# Shaping a minibinder for an Actinomycetota protein

A lone arginine stands out in this binding site, the only basic side chain on a surface built largely from strands. The target is an unannotated protein from Actinomycetota, possibly a single domain of it, and the binder has 90 residues.

Target sequence: MGIWECEPGTFTAFRDGFDETAVIVSGRATVTGEDGLVEEVGPGSILATPNNWRGTWVVHETVRKIYNIMYF

Starting binder: QVIRMSREELIELIKEAIEKLEKNEDPPVEVDPDDPGEDPPRSISYDFLENIIVIRGPAKDKEEAEKEKKEFLKSLLEDLKKLLKELESQ

Here is the predicted structure of the unmutated complex.
């Protein structure tokens, strides 16, 4: 379990050998998977990014999330 | 993938996070500079199992990172407590 905070901006992410489940506690972002699925996340959103997930975050307002990671 | 956690589960998760933050372990901070050819957003992570804070983004010296850690921990604790009160009042 941990906490992550990210300022506005754009970055790519890849889940290599783990699953993540996260709750957005503040901020707003657009999360786009490499399959083209676009999701808007904000306070109260729960985001699951499984192993091998690859995508792009566009952070609009500083995001804070509480996460759990499960390794394989 | 966006899924829903129950309101009760969310409240308990936030309470657990607050408890871990209040334990006063003073975790070490590391700076992880990104590729110089990029301009990535600044991020901070605190992993409770590894007991480490990692700051990513534009290169910073260790003194600046230590100051950011303290501000992050204080601000985070305040904001989580506010969110918990809002959720419990709905």
């Amino acid at each position: 379990m941990g906490i992550w905070e990210c300022e506005p901006g754009t970055f790519t992410a890849f889940r290599d050998g783990f699953d993540e489940t996260a709750v957005i506690v503040s901020g707003r972002a657009t999360v786009t998977g490499e399959d083209g699925l676009v999701e808007e996340v904000g306070p109260g959103s729960i985001l699951a990014t499984p192993n091998n997930w690859r995508g792009t975050w566009v952070v609009h307002e500083t995001v804070r999330k509480i996460y759990n990671i499960m390794y394989f | 993938q966006v899924i829903r956690m129950s309101r009760e589960e969310l409240i308990e998760l936030i309470k657990e996070a607050i408890e871990k933050l209040e334990k006063n372990e003073d975790p070490p901070v590391e700076v992880d500079p990104d590729d110089p050819g990029e301009d990535p957003p600044r991020s901070i992570s605190y992993d409770f199992l590894e007991n480490i804070i990692v700051i990513r983004g534009p290169a910073k010296d260790k003194e600046e990172a230590e100051k950011e850690k303290k501000e992050f921990l204080k601000s985070l604790l305040e904001d989580l407590k506010k969110l918990l009160k809002e959720l419990e009042s709905q």

All structures and binding changes here are computed, not measured. Initially, the binder's second strand pairs with the backbone around target Ile3 and Glu5, while its helices cover target Val23, Val25 and Ile66 and reach that arginine, Arg64. Each variant is built on the current lead and compared with it. Substitutions always refer to the binder.

## Variant 1

With Ile3Gly and Asp34Ile, the binder is expected to bind more tightly. Both positions lie in loops. Gly3 keeps a backbone hydrogen bond to target Ile46 but gives up packing there, and residue 34 has no steady contact before or after. The contacts do not explain the gain. Both substitutions carry forward.

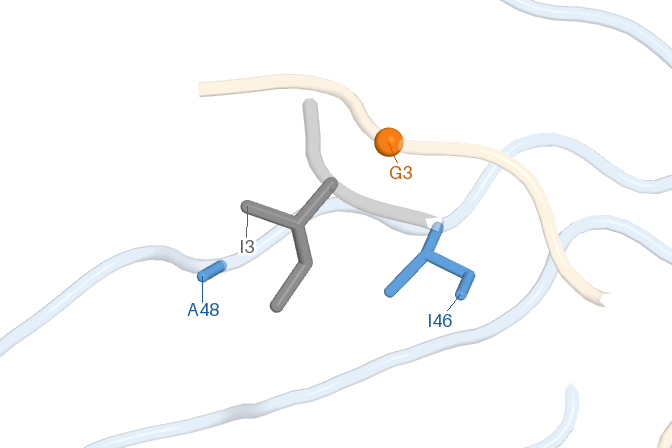
Ile3Gly beside target Ile46 and Ala48, with the old side chain gray, the new one orange and target residues blue. The close-ups each come from a single predicted structure, whose polar contacts are dashed; a bond that most other predictions lack is treated as absent in the text.

## Variant 2

Grafting Ser43Thr and Ile52Lys onto the current lead improves its predicted grip. In the second strand, Ser43 packs against target Cys6, whereas Thr43 also reaches target Trp4. Threonine's branched side chain suits strands and may help, although Lys52, off the interface in the third strand, could contribute. This becomes the current lead.

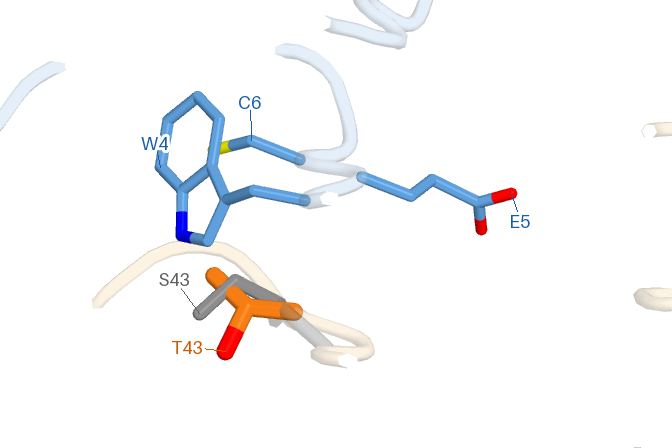
Ser43Thr with target Trp4, Glu5 and Cys6.

## Variant 3

When Arg42Glu and Ser45Gly are introduced, predicted binding is greatly weakened. The binder's loop residue Arg42 forms salt bridges with target Glu5 and Glu7. Glutamate loses both and brings negative charge to an acidic patch, a likely cause. Strand position 45 only grazes the target either way.

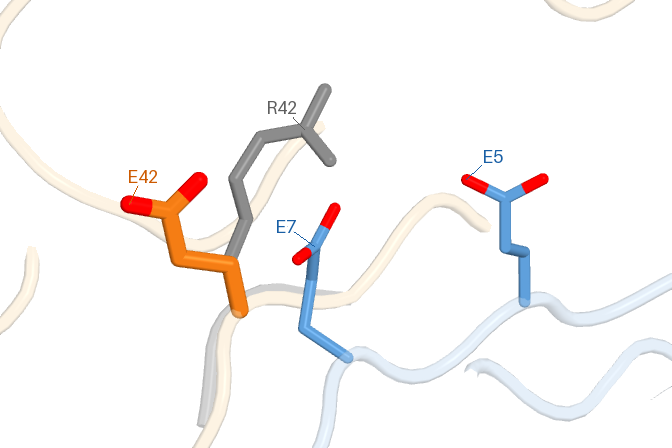
Arg42Glu with target Glu5 and Glu7.

## Variant 4

Gln1Met and Asp79Phe leave the binder's modelled hold looser. The new N-terminal methionine adds packing on target Ala48. In the second helix, Phe79 packs against target Val25, Ser26 and Arg64, but forfeits aspartate's hydrogen bond to Ser26 and salt bridge with Arg64. The added packing apparently fails to compensate.

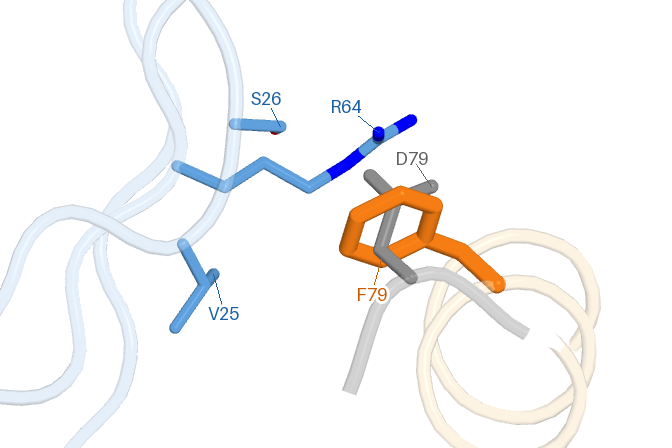
Asp79Phe with target Val25, Ser26 and Arg64.

## Variant 5

With Leu10Asn, Tyr46Arg, Phe48Leu and Ser75Gly, the binder is expected to bind far less tightly. Binder Phe48, in a loop, covers target Met1, Gly2 and Ile3; leucine retains only Met1. Asn10 puts a polar group against target Val23, and Gly75 may destabilize the second helix. Arg46 preserves strand pairing. The blame cannot be apportioned.

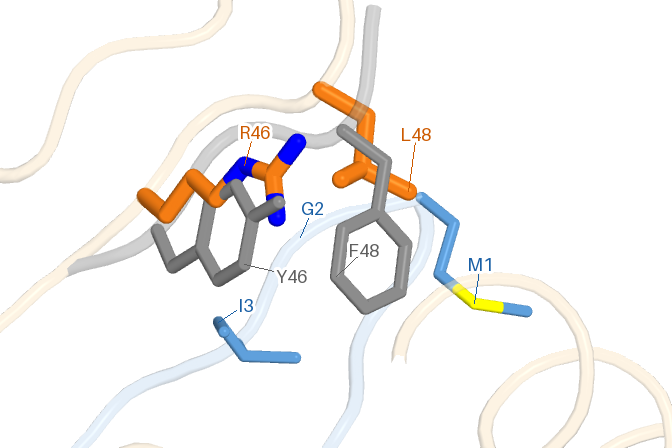
Phe48Leu and Tyr46Arg with target Met1, Gly2 and Ile3.

## Variant 6

Adding Ala17Leu, Arg42Tyr, Asp47Lys and Leu83Ala sharply loosens the predicted grip. The model finds no reliable binding arrangement, so only the old contacts guide us. Leucine might crowd target Ile66 where binder Ala17 fits, tyrosine cannot reproduce Arg42's salt bridges, and alanine offers less than Leu83 to target Val25, Pro43 and Gly44.

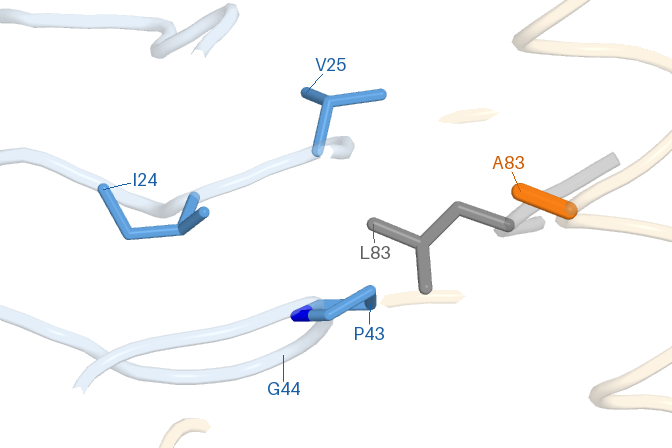
Leu83Ala with target Ile24, Val25, Pro43 and Gly44.

## Variant 7

When Val2Ala and Asp79Lys are introduced, computed binding is much weaker. Binder Ala2 gains a backbone hydrogen bond to target Glu39, but Lys79 replaces the salt bridge to target Arg64 with a nearby positive charge. Binder Ser75 also loses its hydrogen bonds to that arginine. Repulsion is the plausible explanation.

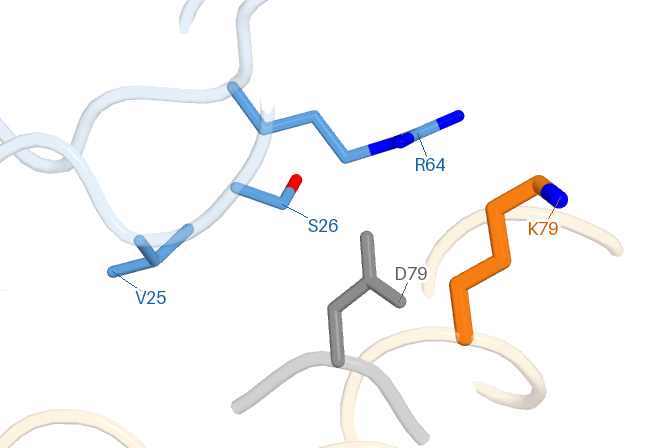
Asp79Lys with target Val25, Ser26 and Arg64.

## Variant 8

Leu13Gln, Arg42Pro, Phe48Tyr and Phe72Leu leave the predicted hold far looser. In the first helix, Gln13 abandons leucine's packing on target Met1, Val23 and Ile66. In the second, Leu72 loses packing on target Ile3 and Glu5. Pro42 forms no salt bridges, and Tyr48 no longer covers target Gly2. Any of these losses could matter.

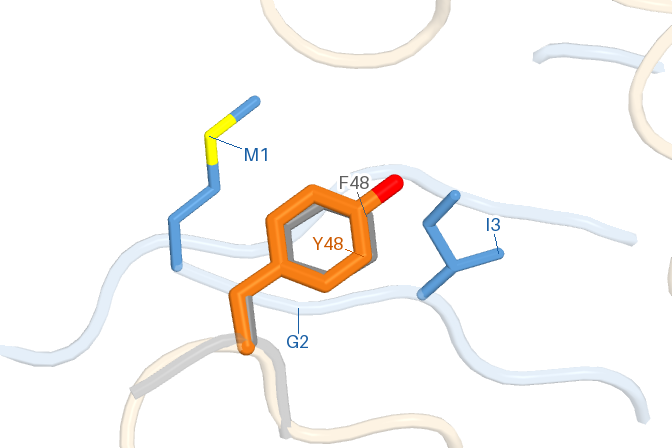
Phe48Tyr with target Met1, Gly2 and Ile3.

## Variant 9

With Met5Arg and Phe72Ala, the binder is expected to bind less tightly. Loop residue Arg5 keeps methionine's packing on target Val23 and Ile46 and adds a backbone hydrogen bond to target Gly44. Ala72, however, loses steady contact, and binder Leu13 slips off target Met1 and Ile66. Lost hydrophobic cover may outweigh the gains.

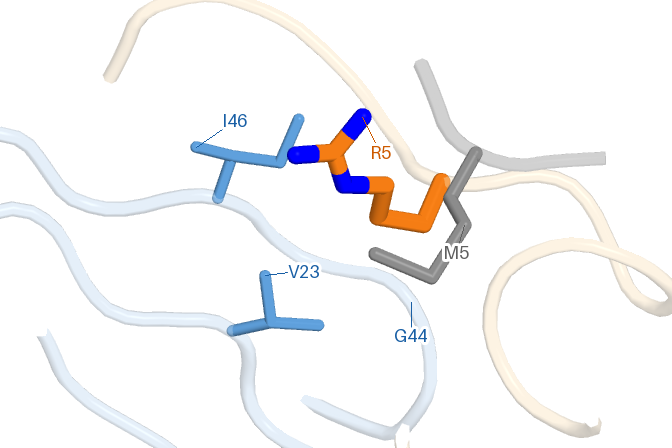
Met5Arg with target Val23, Gly44 and Ile46, the old binder laid onto the new pose.

## Variant 10

Grafting on Tyr46Pro and Leu76Met leaves the predicted grip about the same. Proline lacks an amide hydrogen, and the strand's backbone bond to target Ile3 gives way to packing. In the second helix, Met76 touches target Ile3 and Arg64 as leucine does. Both substitutions seem tolerable together, but neither is kept.

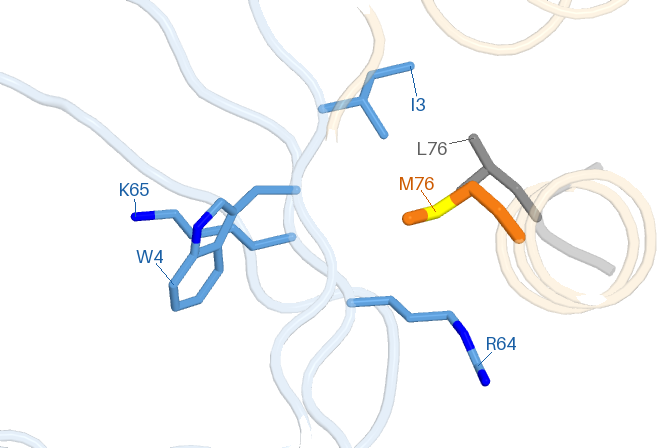
Leu76Met with target Ile3, Trp4, Arg64 and Lys65.

## Variant 11

When Ile14Ser and Ser75Lys are introduced, modelled binding falls steeply. Lys75 gives up serine's hydrogen bonds to target Arg64 and adds positive charge in its vicinity. Binder Ile14 only brushes target Ile66, so serine there might instead disturb the binder's own helix packing. Neither explanation is isolated.

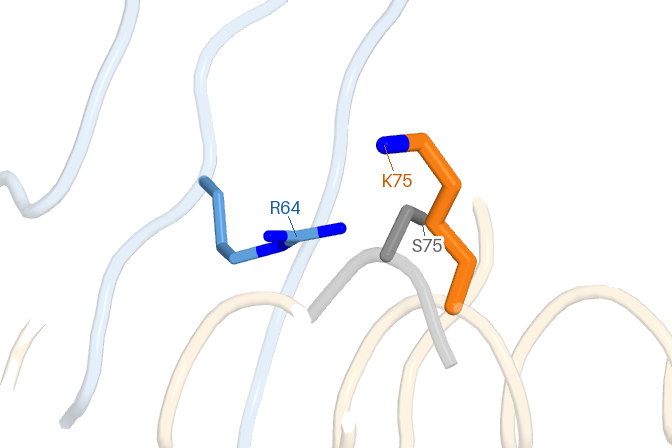
Ser75Lys with target Arg64.

## Variant 12

Pro27His, Pro41Ala, Leu76Asp and Asp79Phe leave the computed hold much looser. Asp76 forms a salt bridge with target Arg64, replacing the one Phe79 loses, but sits near target Glu5 and against hydrophobic Ile3, probably a poor home for an acid. In the loops, Ala41 loses proline's contact with target Cys6, and His27 stays off the interface.

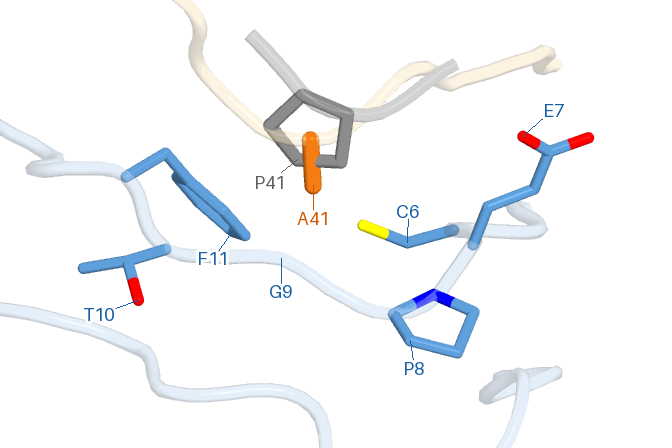
Pro41Ala with the target segment from Cys6 to Phe11.

## Variant 13

With Gln1Met, Gly3Ile, Thr43Ser and Asp79Phe, the binder is expected to bind less tightly. Binder Ile3 regains packing on target Ile46, and Ser43 touches both target Trp4 and Cys6, so those contacts do not require threonine. Phe79 again sacrifices its polar partners. The outcome resembles variant 4, suggesting that their shared substitutions matter more than the reversions.

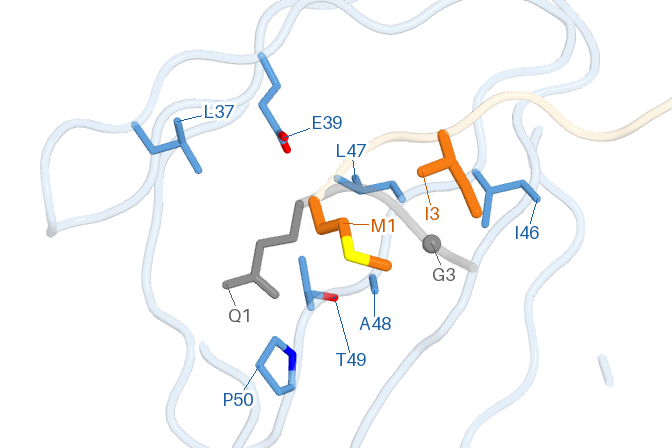
Gln1Met and Gly3Ile with target Glu39, Ile46 and Ala48 among their neighbors.

## Variant 14

Adding Pro41Val and Phe48Ile greatly loosens the predicted grip. Val41 keeps target Gly9 and Phe11 but trades Cys6 for Thr10. Ile48 touches the same target residues as phenylalanine. Such modest contact changes hardly explain the drop; proline's rigidity or the aromatic ring's fit may matter.

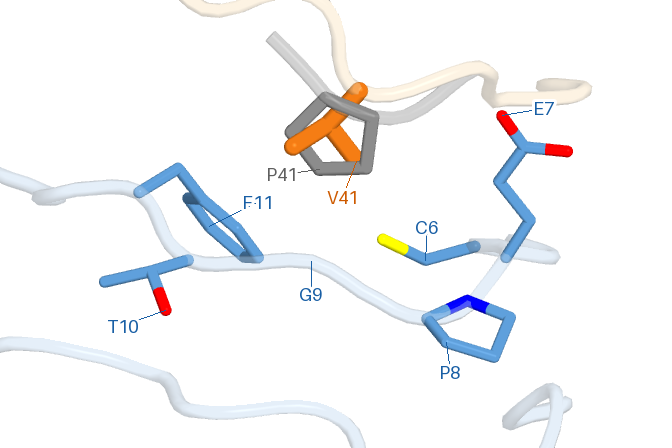
Pro41Val with the target segment from Cys6 to Phe11.

## Variant 15

When Leu13Tyr, Lys20Arg, Arg42Lys and Leu80Lys are introduced, predicted binding is severely weakened. Tyr13 adds a hydrogen bond to target Asn68, and Arg20 still packs on target Met1. Lys42, though positive, loses both salt bridges, suggesting that arginine's reach and shape count. In the second helix, Lys80 abandons leucine's hydrophobic contacts with target Val25 and Ile66.

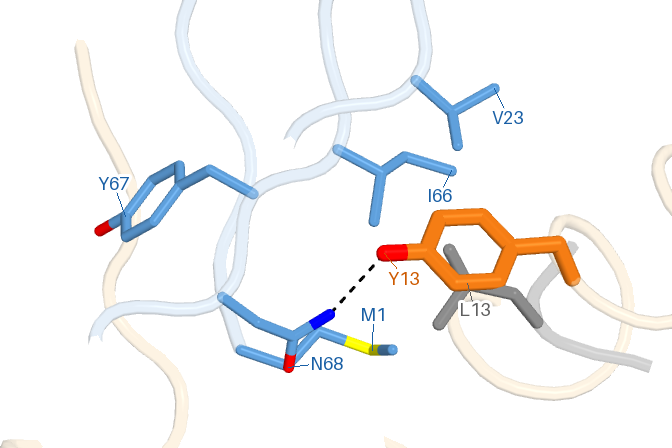
Leu13Tyr with target Met1, Val23, Ile66 and Asn68.

## Variant 16

Lys20Met, Ser45Asn, Ser75Ala and Leu76Val leave the predicted hold tighter. Asn45 reaches from the strand to pack against and hydrogen-bond with target Tyr67, a plausible source of the gain. Met20 loses contact with target Met1, while Val76 keeps target Ile3. Ala75 drops the hydrogen bonds to target Arg64, so these appear dispensable. All four substitutions enter the current lead.

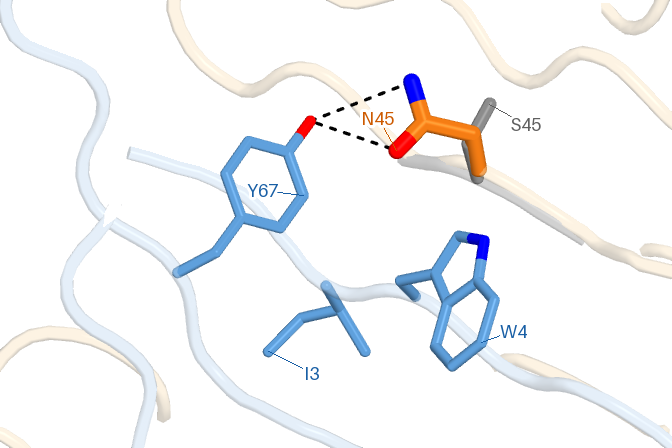
Ser45Asn with target Ile3, Trp4 and Tyr67.

## Variant 17

With Val2Lys, Leu13Phe, Phe48Trp and Phe72Arg, the binder is expected to bind less tightly. Phe13 broadens its packing, Trp48 preserves its contacts, and Lys2 remains peripheral. Arg72 forms salt bridges with target Glu5 and Glu7, but binder Arg42 loses its own, and position 72 no longer covers target Ile3. The arginines may simply compete.

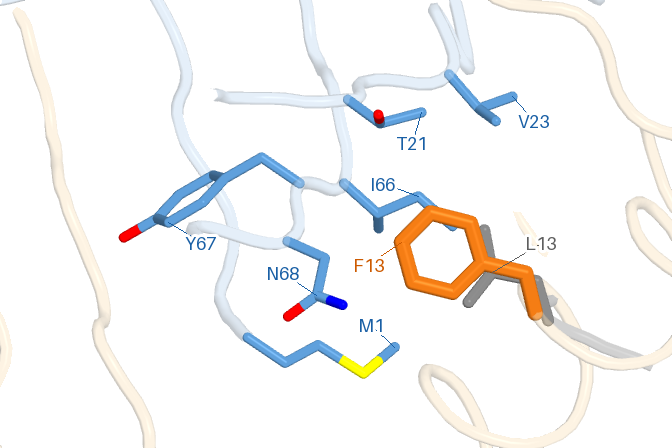
Leu13Phe with target Met1, Val23, Ile66 and Tyr67.

## Variant 18

Grafting on Gln1Ala and Leu49Val leaves the modelled grip essentially unchanged. Binder Ala1 keeps its backbone bond to target Ala48 and adds one to target Glu39, while loop position 49 still only skims target Met1. These side chains apparently contribute little, and the lead stands.

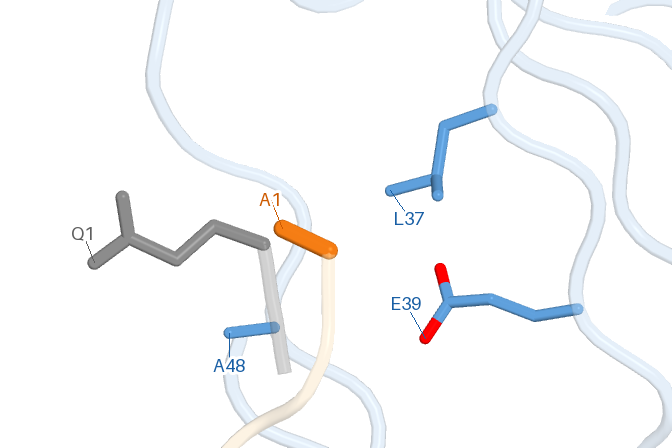
Gln1Ala with target Leu37, Glu39 and Ala48.

## Variant 19

When Val76Phe and Asp79Ser are introduced, predicted binding stays about level. Ser79 loses the polar links to target Ser26 and Arg64, while Phe76 spreads over target Ile3, Val25, Arg64 and Lys65. The new packing may offset the lost salt bridge. The pair is not adopted.

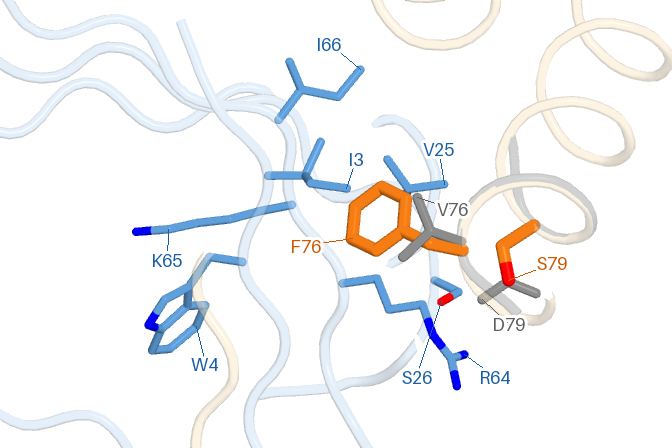
Val76Phe and Asp79Ser with target Ile3, Val25, Ser26 and Arg64.

## What this target wants

The best design is variant 16, which also inherits the substitutions of variants 1 and 2. It is predicted to bind far better than the start, with a confidently modelled interface.

Final binder: QVGRMSREELIELIKEAIEMLEKNEDPPVEVDPIDPGEDPPRTINYDFLENKIVIRGPAKDKEEAEKEKKEFLKAVLEDLKKLLKELESQ

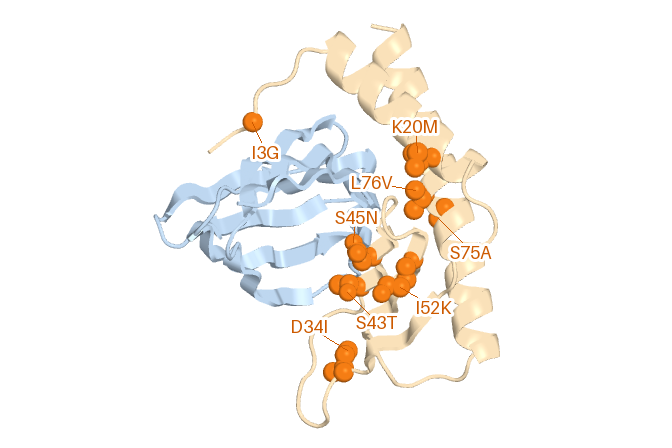
The final complex, with the target pale blue, the binder pale orange and side chains that differ from the start as orange spheres.

Because substitutions always come in groups, individual preferences are inferences. The predictions favor a binder strand paired with the target's N-terminal strand, carrying Thr43 against target Trp4 and Cys6 and Asn45 against target Tyr67. Just before that strand, they favor Pro41 at the target's Cys6 to Phe11 turn and Arg42 facing target Glu5 and Glu7.

They also favor hydrophobic cover: binder Phe48 and Phe72 around target Ile3, Leu13 and a small Ala17 at target Ile66, and Leu80 and Leu83 over target Val25. Binder position 76 accepts several nonpolar side chains. Asp79 suits target Ser26 and Arg64, although serine is tolerated alongside Phe76.

The predictions disfavor lysine near target Arg64, acids facing target Glu5 and Glu7, phenylalanine at binder position 79, and polar replacements for the leucines that pack on the target. Extra contacts alone do not reliably improve predicted binding.